# Antibody substitutions against a Pseudomonas gp53-like domain

A tyrosine on one of the target's strands offered a broad aromatic ring amid small neighbours such as alanine, valine and threonine. The target was a gp53-like domain-containing protein from Pseudomonas aeruginosa, and the binder an antibody Fv. All structures and binding outcomes here were computed, not measured.

Target: CQSGVWQQLGAGDLAVFGDDGYTKLPSGLIIQWGSKAVSGAAVTTVPLPMCFPIRLFSATASLEIAGYAGNASERYISGSSNCSITFTTYNNIGRVAYMAIGY

Starting antibody: VH: DVQLVESGGGLVQPGGSRKLSCSASGFTLSKDIMHWVRQAPEKGLEWVAYILPVRGIAYYADTVKGRFTISRDDPKNTLFLQMTSLRSEDTAMYYCVRQAPEDEGPGGYFWGQGTTLTVSS VL: DIVMTQATSSVPVTPGESVSISCRSSKSLDFEDEPPPLYWFLQRPGQSPQLLIYRASNRASGVPDRFSGSGSGTAFTLTISRLEAEDVGVYYCMQNFYAPVTFGAGTKLELK

Backbone model:
């Protein structure tokens, strides 16, 4: 369906495509993604690839890679700002992936 | 400045109950992992419990599970340890411990000065 | 449960010397390239414990650079170079990799 042509259109400061990155849509909506390895019980604040200029609408986190088969492990977003998201994890856990949407 | 001040210890008979408090200042207690850790006289450190930020999920050492409850009062920025069915082996100095978020500079564990619980007939 | 073992319970020391304290875990504390959740605390006589080293090798704020930590997997070391008299006390290692959180039994440094 889509070629890399759309990526080249406005590819300057409008997108960074990598393991952590973002893209700005013509509407002004910004989608950001990334991941962080987490072990142990911890509160971890991860900077977003860029700050949302106005507002973070929503973010989600999920387990990208299971570390151990702990039966009482948890992960959840416990805070956010326009420039960061904060995870809380419990017991050893693998790599946590996130996606954030805002403008 | 981070400060943690424990209170509520003292002498209690076996089978009794006691609620320890920890007043916190310099940070928002409900945004961090908070622990209770104890140290019996002339002994090492033993982890008792922690409570996770926001959702308040708690986890306990097996030695206290079912008898102790960790909780917090967020408006008062205060952590609690409700203890019941106390035993002589619960005699210890009880410390309130803040586990700061991992990416805030030094990644600290901050300890209060402790409050002593003595369980004796 | 992860058992933390500090094999040496007491070490007589002299100011100015270098000393190392060992800590072993019953299970590897490694995960990917994450610094191991292994912590070192000092409890001076009559005081609360204080954090010296976090995540195996990082000095906590205000801790002198004569304290250093190293290790990975199941073996960890705290090293004190040019030891000062105020460094006496009990040193504990702790893991927060997997609940329950557990401590070593402690290694006491005391003046000869």
């Amino acid at each position: 369906c889509q070629s890399g042509v759309w990526q080249q259109l406005g590819a300057g400061d409008l997108a960074v495509f990598g393991d952590d990155g973002y893209t700005k849509l013509p509407s002004g909506l910004i989608i950001q993604w990334g991941s962080k390895a987490v072990s142990g019980a911890a509160v971890t604040t991860v900077p977003l690839p860029m700050c949302f200029p106005i507002r973070l609408f929503s973010a989600t986190a999920s387990l990208e890679i299971a570390g151990y088969a702990g039966n009482a492990s948890e992960r959840y977003i416990s805070g956010s700002s326009n420039c960061s998201i904060t995870f809380t994890t419990y017991n050893n856990i693998g790599r946590v992936a996130y996606m954030a949407i805002g403008y | 400045d981070v400060q943690l001040v424990e209170s509520g210890g003292g002498l209690v008979q076996p089978g009794g109950s006691r609620k320890l408090s920890c007043s916190a200042s310099g940070f928002t207690l409900s945004k961090d992992i908070m622990h209770w850790v104890r140290q019996a006289p002339e002994k090492g450190l033993e982890w008792v419990a922690y409570i996770l930020p926001v959702r308040g999920i708690a986890y306990y050492a097996d030695t206290v599970k079912g008898r102790f409850t960790i909780s917090r009062d967020d408006p008062k920025n205060t952590l609690f340890l409700q203890m019941t069915s106390l035993r002589s082996e619960d005699t210890a100095m009880y410390y309130c411990v803040r586990q700061a978020p991992e990416d805030e500079g030094p990644g600290g564990y901050f300890w209060g000065q402790g409050t002593t619980l003595t369980v004796s007939s | 449960d992860i058992v933390m073992t500090q094999a040496t319970s007491s070490v007589p020391v002299t100011p100015g010397e270098s000393v190392s304290i060992s800590c072993r875990s019953s299970k590897s504390l490694d995960f990917e390239d994450e610094p191991p959740p292994l912590y070192w605390f000092l409890q001076r006589p009559g005081q609360s414990p204080q954090l010296l080293i976090y995540r195996a090798s990082n000095r906590a704020s205000g801790v002198p650079d004569r304290f250093s930590g190293s290790g990975s997997g199941t073996a960890f070391t705290l090293t004190i170079s040019r030891l000062e008299a105020e460094d006496v006390g009990v040193y504990y290692c702790m893991q927060n990799f997997y609940a329950p959180v557990t401590f070593g039994a402690g290694t006491k440094l005391e003046l000869k």

The prefixes H: and L: mark the antibody's heavy and light chains, each numbered sequentially; unprefixed residues belong to the target. Each variant was made from, and compared with, the incumbent, the best design so far.

## 1. H:L52G

H:Leu52, in CDR-H2, rested against Thr88. With glycine there, the variant was expected to be a comparable binder. Glycine only grazed Tyr90, but H:Ile57 now met that ring, perhaps compensating for the missing side chain.

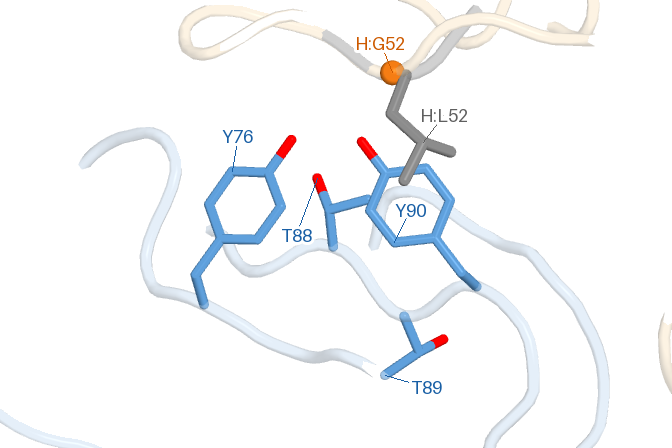
H:L52G near Tyr76, Thr88 and Tyr90, with the old side chain gray, the new residue orange and the target blue. Only one of the repeated predictions is pictured each time, with dashes for its possible hydrogen bonds; the text goes by what most predictions agree on, which may be fewer bonds.

## 2. H:I33T and L:N96T

H:Ile33 in CDR-H1 covered Ala41, Ala42 and Val43, while L:Asn96 in CDR-L3 hydrogen-bonded to the Ala41 backbone. Threonine at both positions gave what was expected to be a far weaker binder. No reliable pose emerged. Both substitutions altered the grip around Ala41, so either could have been responsible.

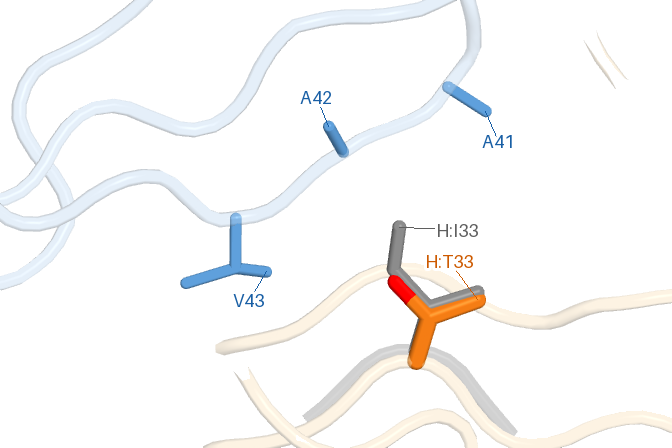
H:I33T beside Ala41, Ala42 and Val43, overlaid on the earlier design's pose.

## 3. H:Y59F

H:Tyr59 in CDR-H2 lay against Tyr90. Removing its hydroxyl left predicted binding about the same. Phenylalanine kept the ring contact, suggesting that the hydroxyl contributed little.

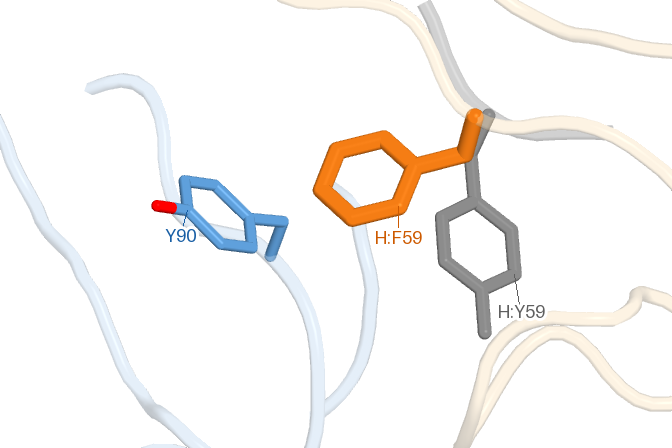
H:Y59F next to Tyr90.

## 4. H:L52I

H:Leu52, the neighbour of Thr88, became its isomer isoleucine. An equally good binder was expected. Isoleucine and H:Ile57 met Tyr90 as H:Tyr50 left it, apparently exchanging one nonpolar contact for another.

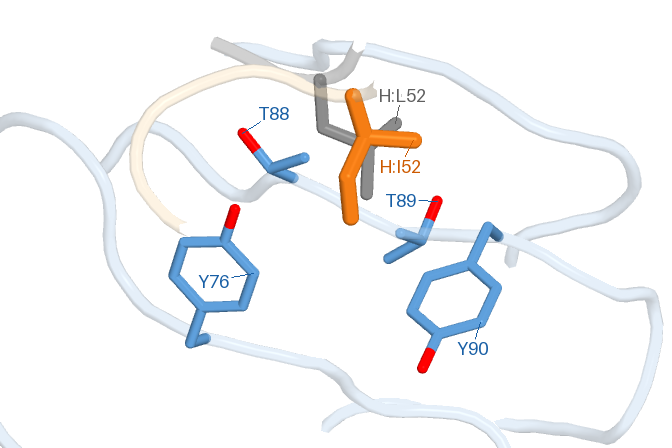
H:L52I among Tyr76, Thr88 and Tyr90.

## 5. H:R55H

H:Arg55 in CDR-H2 formed a salt bridge with Glu74 and leaned on Tyr76. The histidine variant was expected to bind about as well. It kept only the Tyr76 contact, so the salt bridge seemed dispensable, although new polar contacts elsewhere, with Thr45 and Lys36, may have offset its loss.

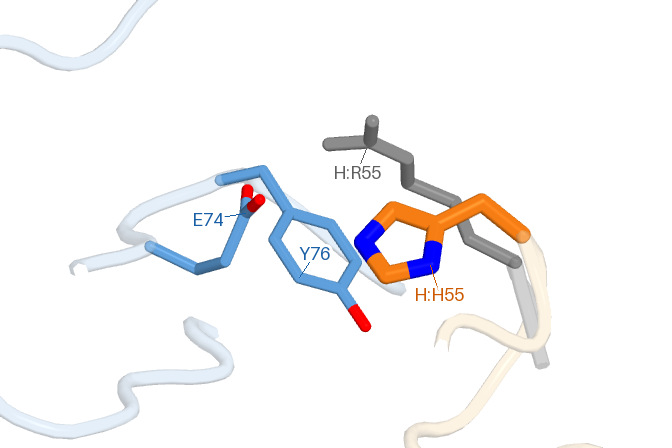
H:R55H with Glu74 and Tyr76.

## 6. H:I33K and H:P101S

H:Ile33 and the CDR-H3 residue H:Pro101 both touched Val43, the isoleucine also covering Ala41 and Ala42. With lysine and serine in their places, a much weaker binder was expected. Its placement was uncertain. A charge against this nonpolar patch was a plausible cause, but the serine could also have contributed.

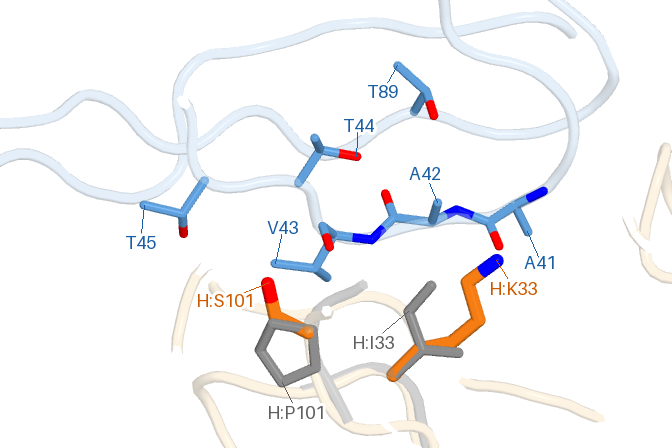
H:I33K and H:P101S along Ala41 to Thr45, overlaid on the earlier design's pose.

## 7. L:E32Y

L:Glu32 in CDR-L1 paired with Arg95 through a salt bridge. The tyrosine variant was expected to be a weaker binder. It had no dependable pose, and lost charge pairing or added bulk could explain the decline.

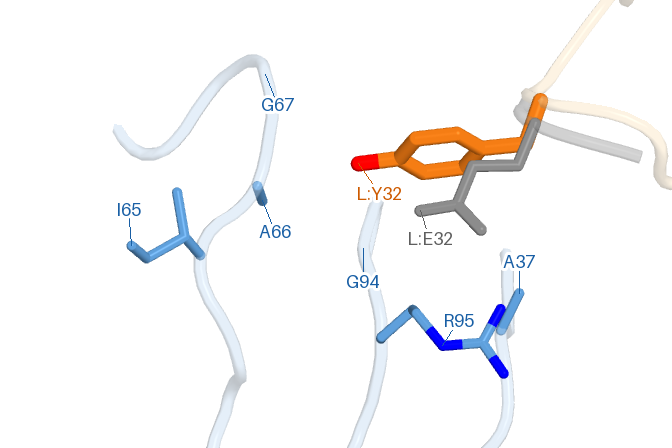
L:E32Y near Ala37, Gly94 and Arg95.

## 8. H:I33R and L:Y98S

Arginine replaced H:Ile33 over Ala41 to Val43, and serine replaced L:Tyr98, which lay against Asn91 and Asn92 from CDR-L3. The result was expected to be a far weaker binder. It could not be placed with confidence. Charging a nonpolar contact and removing a ring were both possible causes.

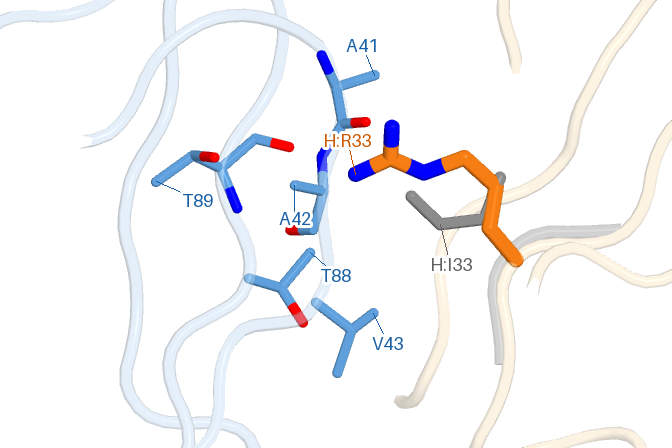
H:I33R near Ala41, Ala42 and Val43, overlaid on the earlier design's pose.

## 9. L:N96D and L:Y98S

L:Asn96, bonded to the Ala41 backbone, became aspartate, while L:Tyr98, beside Asn91 and Asn92, became serine. Predicted binding fell sharply. No trustworthy pose was found. Aspartate lacks asparagine's side-chain hydrogen-bond donor, but its effect could not be separated from the loss of the ring.

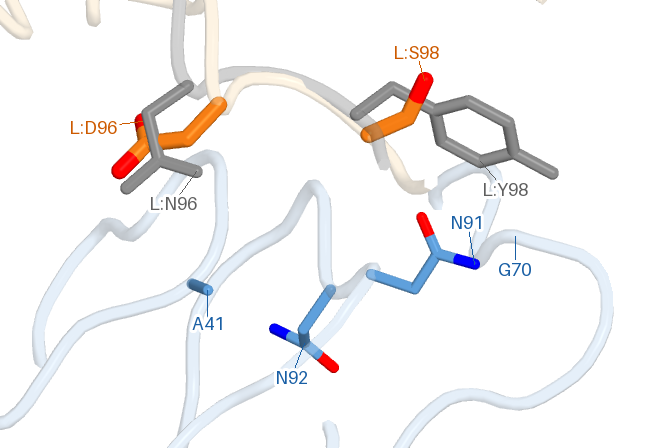
L:N96D and L:Y98S near Ala41, Asn91 and Asn92.

## 10. H:P101N

H:Pro101 touched only Val43. The asparagine variant was expected to be a stronger binder and became the incumbent. Asparagine retained that contact and added a hydrogen bond to Thr45, which proline could not offer and which probably explained the gain.

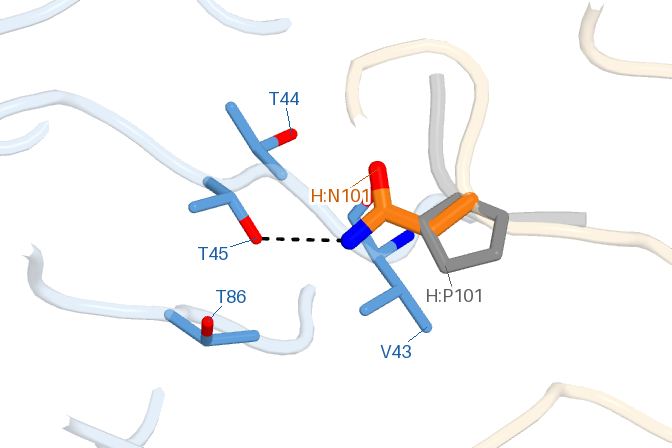
H:P101N beside Val43, Thr44 and Thr45.

## 11. H:Y50P

H:Tyr50 in CDR-H2 lay against Ala41 and Tyr90. With proline there, a stronger binder was expected, and the substitution was carried forward. Proline itself only brushed Tyr90, but H:Tyr59 gained contacts with Ala72 and Glu74, including a hydrogen bond to the glutamate. Removing the bulky ring may have let the loop settle differently.

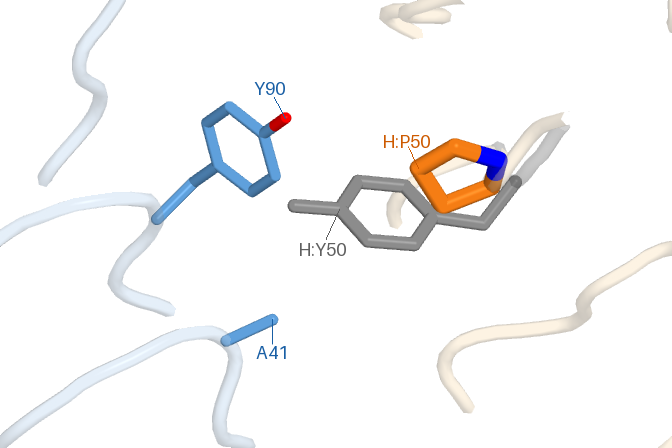
H:Y50P with Ala41 and Tyr90.

## 12. H:R55N and L:Y98F

By now H:Arg55 touched only Tyr76, and L:Tyr98 lay against Tyr68 and Ile93. Substituting asparagine and phenylalanine gave what was expected to be a stronger binder, the new incumbent. H:Asn55 added a hydrogen bond to Tyr76, while L:Phe98 kept the ring's contacts and also reached Asn91. Either or both could have helped.

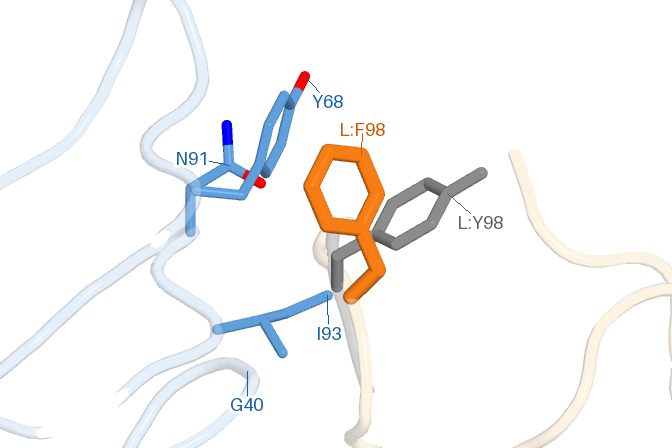
L:Y98F among Tyr68, Asn91 and Ile93.

## 13. H:N101R

H:Asn101 touched Val43 and hydrogen-bonded to Thr45. Arginine was expected to make the antibody a weaker binder. It still met Val43, but Thr45 lost its hydrogen bonds to this position, H:Asp103 and H:Glu104. The long side chain probably disturbed the loop, and a new backbone bond between H:Glu102 and Val43 did not appear to compensate.

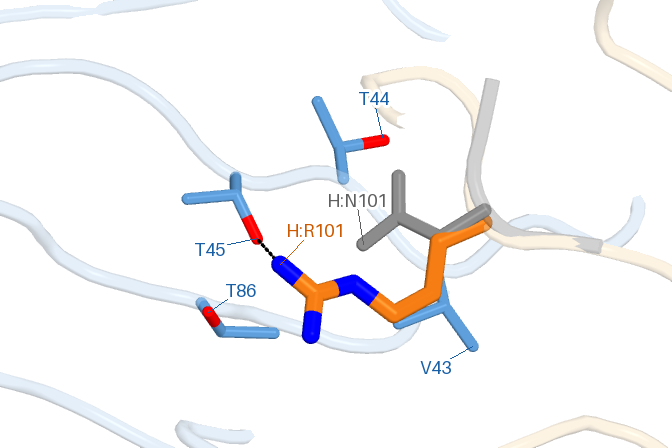
H:N101R near Val43, Thr44 and Thr45.

## 14. H:Y59E

H:Tyr59 now contacted Ala72, Glu74 and Tyr90, with a hydrogen bond to Glu74. The glutamate variant was expected to be a similar binder. It kept Ala72 and Tyr90 but lost Glu74, suggesting that neither the ring nor that bond was essential.

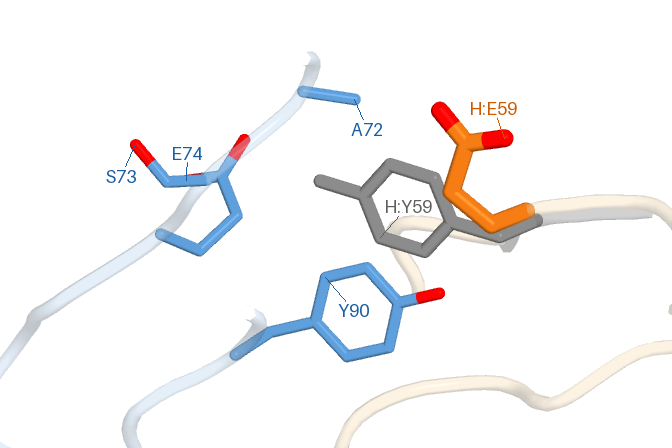
H:Y59E with Ala72, Glu74 and Tyr90.

## 15. H:L52N

In this incumbent, H:Leu52 nestled against Glu74, Tyr76 and Tyr90. With asparagine, a far weaker binder was expected. The amide made only glancing contact with Thr88 and Tyr90, and both H:Pro53 and H:Asn55 lost their hydrogen bonds to Tyr76. Since glycine had been tolerated earlier, either the polar group was at fault or the leucine had become more important in the rearranged interface.

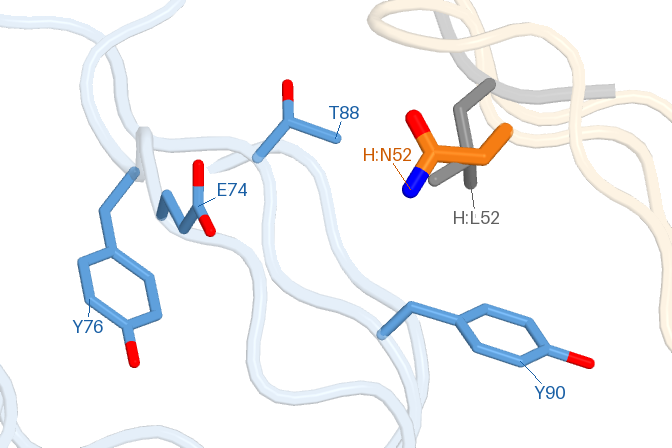
H:L52N among Glu74, Tyr76, Thr88 and Tyr90.

## 16. H:I33L and H:D103L

H:Ile33 still covered Ala41 to Val43, while H:Asp103 in CDR-H3 formed a salt bridge with Lys36 and bonded to the Thr45 backbone. The double leucine variant was expected to be a weaker binder. H:Leu33 kept the same partners, whereas H:Leu103 merely touched Thr45, and H:Glu104 lost its hydrogen bond there. This pointed toward the aspartate's loss without isolating it.

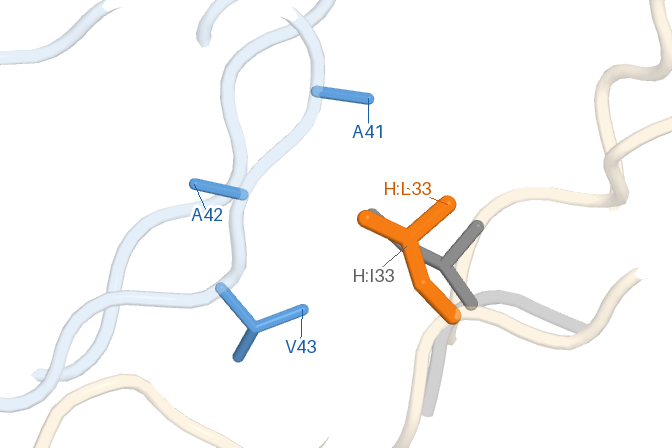
H:I33L against Ala41, Ala42 and Val43.

## 17. L:A99L

L:Ala99 in CDR-L3 touched Tyr90 and Asn91. Leucine left the expected binding essentially unchanged. It also reached Gly40 and Ala41, while H:Tyr59 lost its packing against Glu74, so gains and losses may have cancelled.

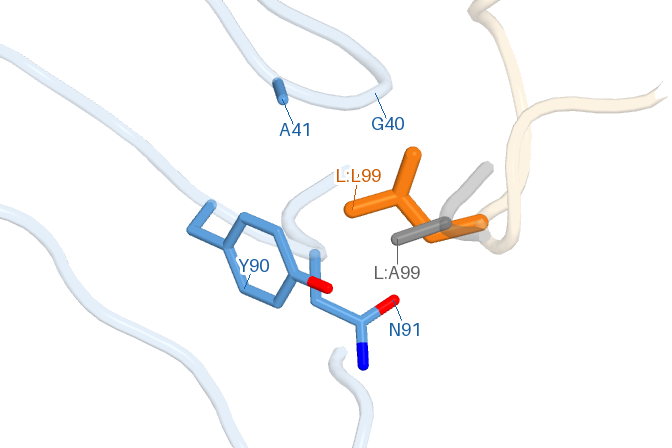
L:A99L with Gly40, Ala41, Tyr90 and Asn91.

## 18. H:P53T and L:F97G

H:Pro53 in CDR-H2 touched Val43 and Thr88 and bonded to Tyr76 through its backbone. L:Phe97 in CDR-L3 lay against Ser39 and Ile93, with a backbone bond to Gly40. Replacing them with threonine and glycine produced what was expected to be a weaker binder. Threonine added hydrogen bonds to Tyr76 and Thr88 but left Val43, and glycine made only backbone bonds, to Gly40 and Ile93. Lost packing or greater loop flexibility, at either position, may have outweighed the new bonds.

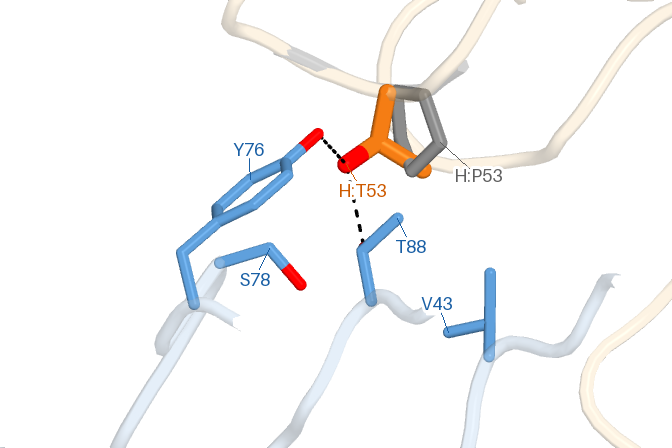
H:P53T near Val43, Tyr76 and Thr88.

## The final design

Variant 12 was the best overall, carrying H:Y50P, H:R55N, H:P101N and L:Y98F. It was expected to be a far stronger binder than the starting antibody, and its interface was predicted with confidence.

Final antibody: VH: DVQLVESGGGLVQPGGSRKLSCSASGFTLSKDIMHWVRQAPEKGLEWVAPILPVNGIAYYADTVKGRFTISRDDPKNTLFLQMTSLRSEDTAMYYCVRQANEDEGPGGYFWGQGTTLTVSS VL: DIVMTQATSSVPVTPGESVSISCRSSKSLDFEDEPPPLYWFLQRPGQSPQLLIYRASNRASGVPDRFSGSGSGTAFTLTISRLEAEDVGVYYCMQNFFAPVTFGAGTKLELK

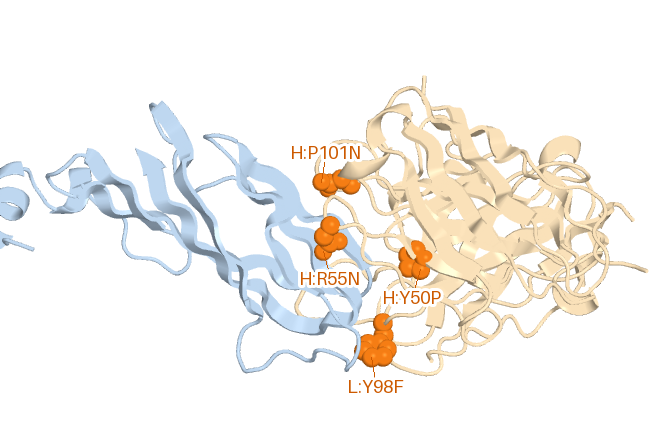
The final complex, with the target pale blue, the binder pale orange and the side chains that differ from the start as orange spheres.

## What this target wants

The predictions favored nonpolar cover for Ala41 to Val43, supplied by H:Ile33, with H:Gln99 and L:Asn96 bonding to the Ala41 backbone. Toward Thr45 they favored a compact polar residue, H:Asn101, supported by H:Asp103 and H:Glu104. The target's Lys36 and Arg95 were met by the acidic H:Asp103 and L:Glu32.

Around Tyr76 and Tyr90, the favored arrangement was proline in place of the bulky H:Tyr50, nonpolar H:Leu52 and H:Pro53, and H:Asn55 as a hydrogen-bond partner. Aromatic rings at L:97 and L:98 covered Ile93 and its surroundings. Positions H:59 and L:99 tolerated the changes tried.

The clearest things to avoid were asparagine at H:52, arginine at H:101 and tyrosine at L:32. Polar or charged residues at H:33, replacing L:Asn96 or H:Asp103, and removing the CDR-L3 rings also accompanied weaker predicted binding, though only in paired substitutions.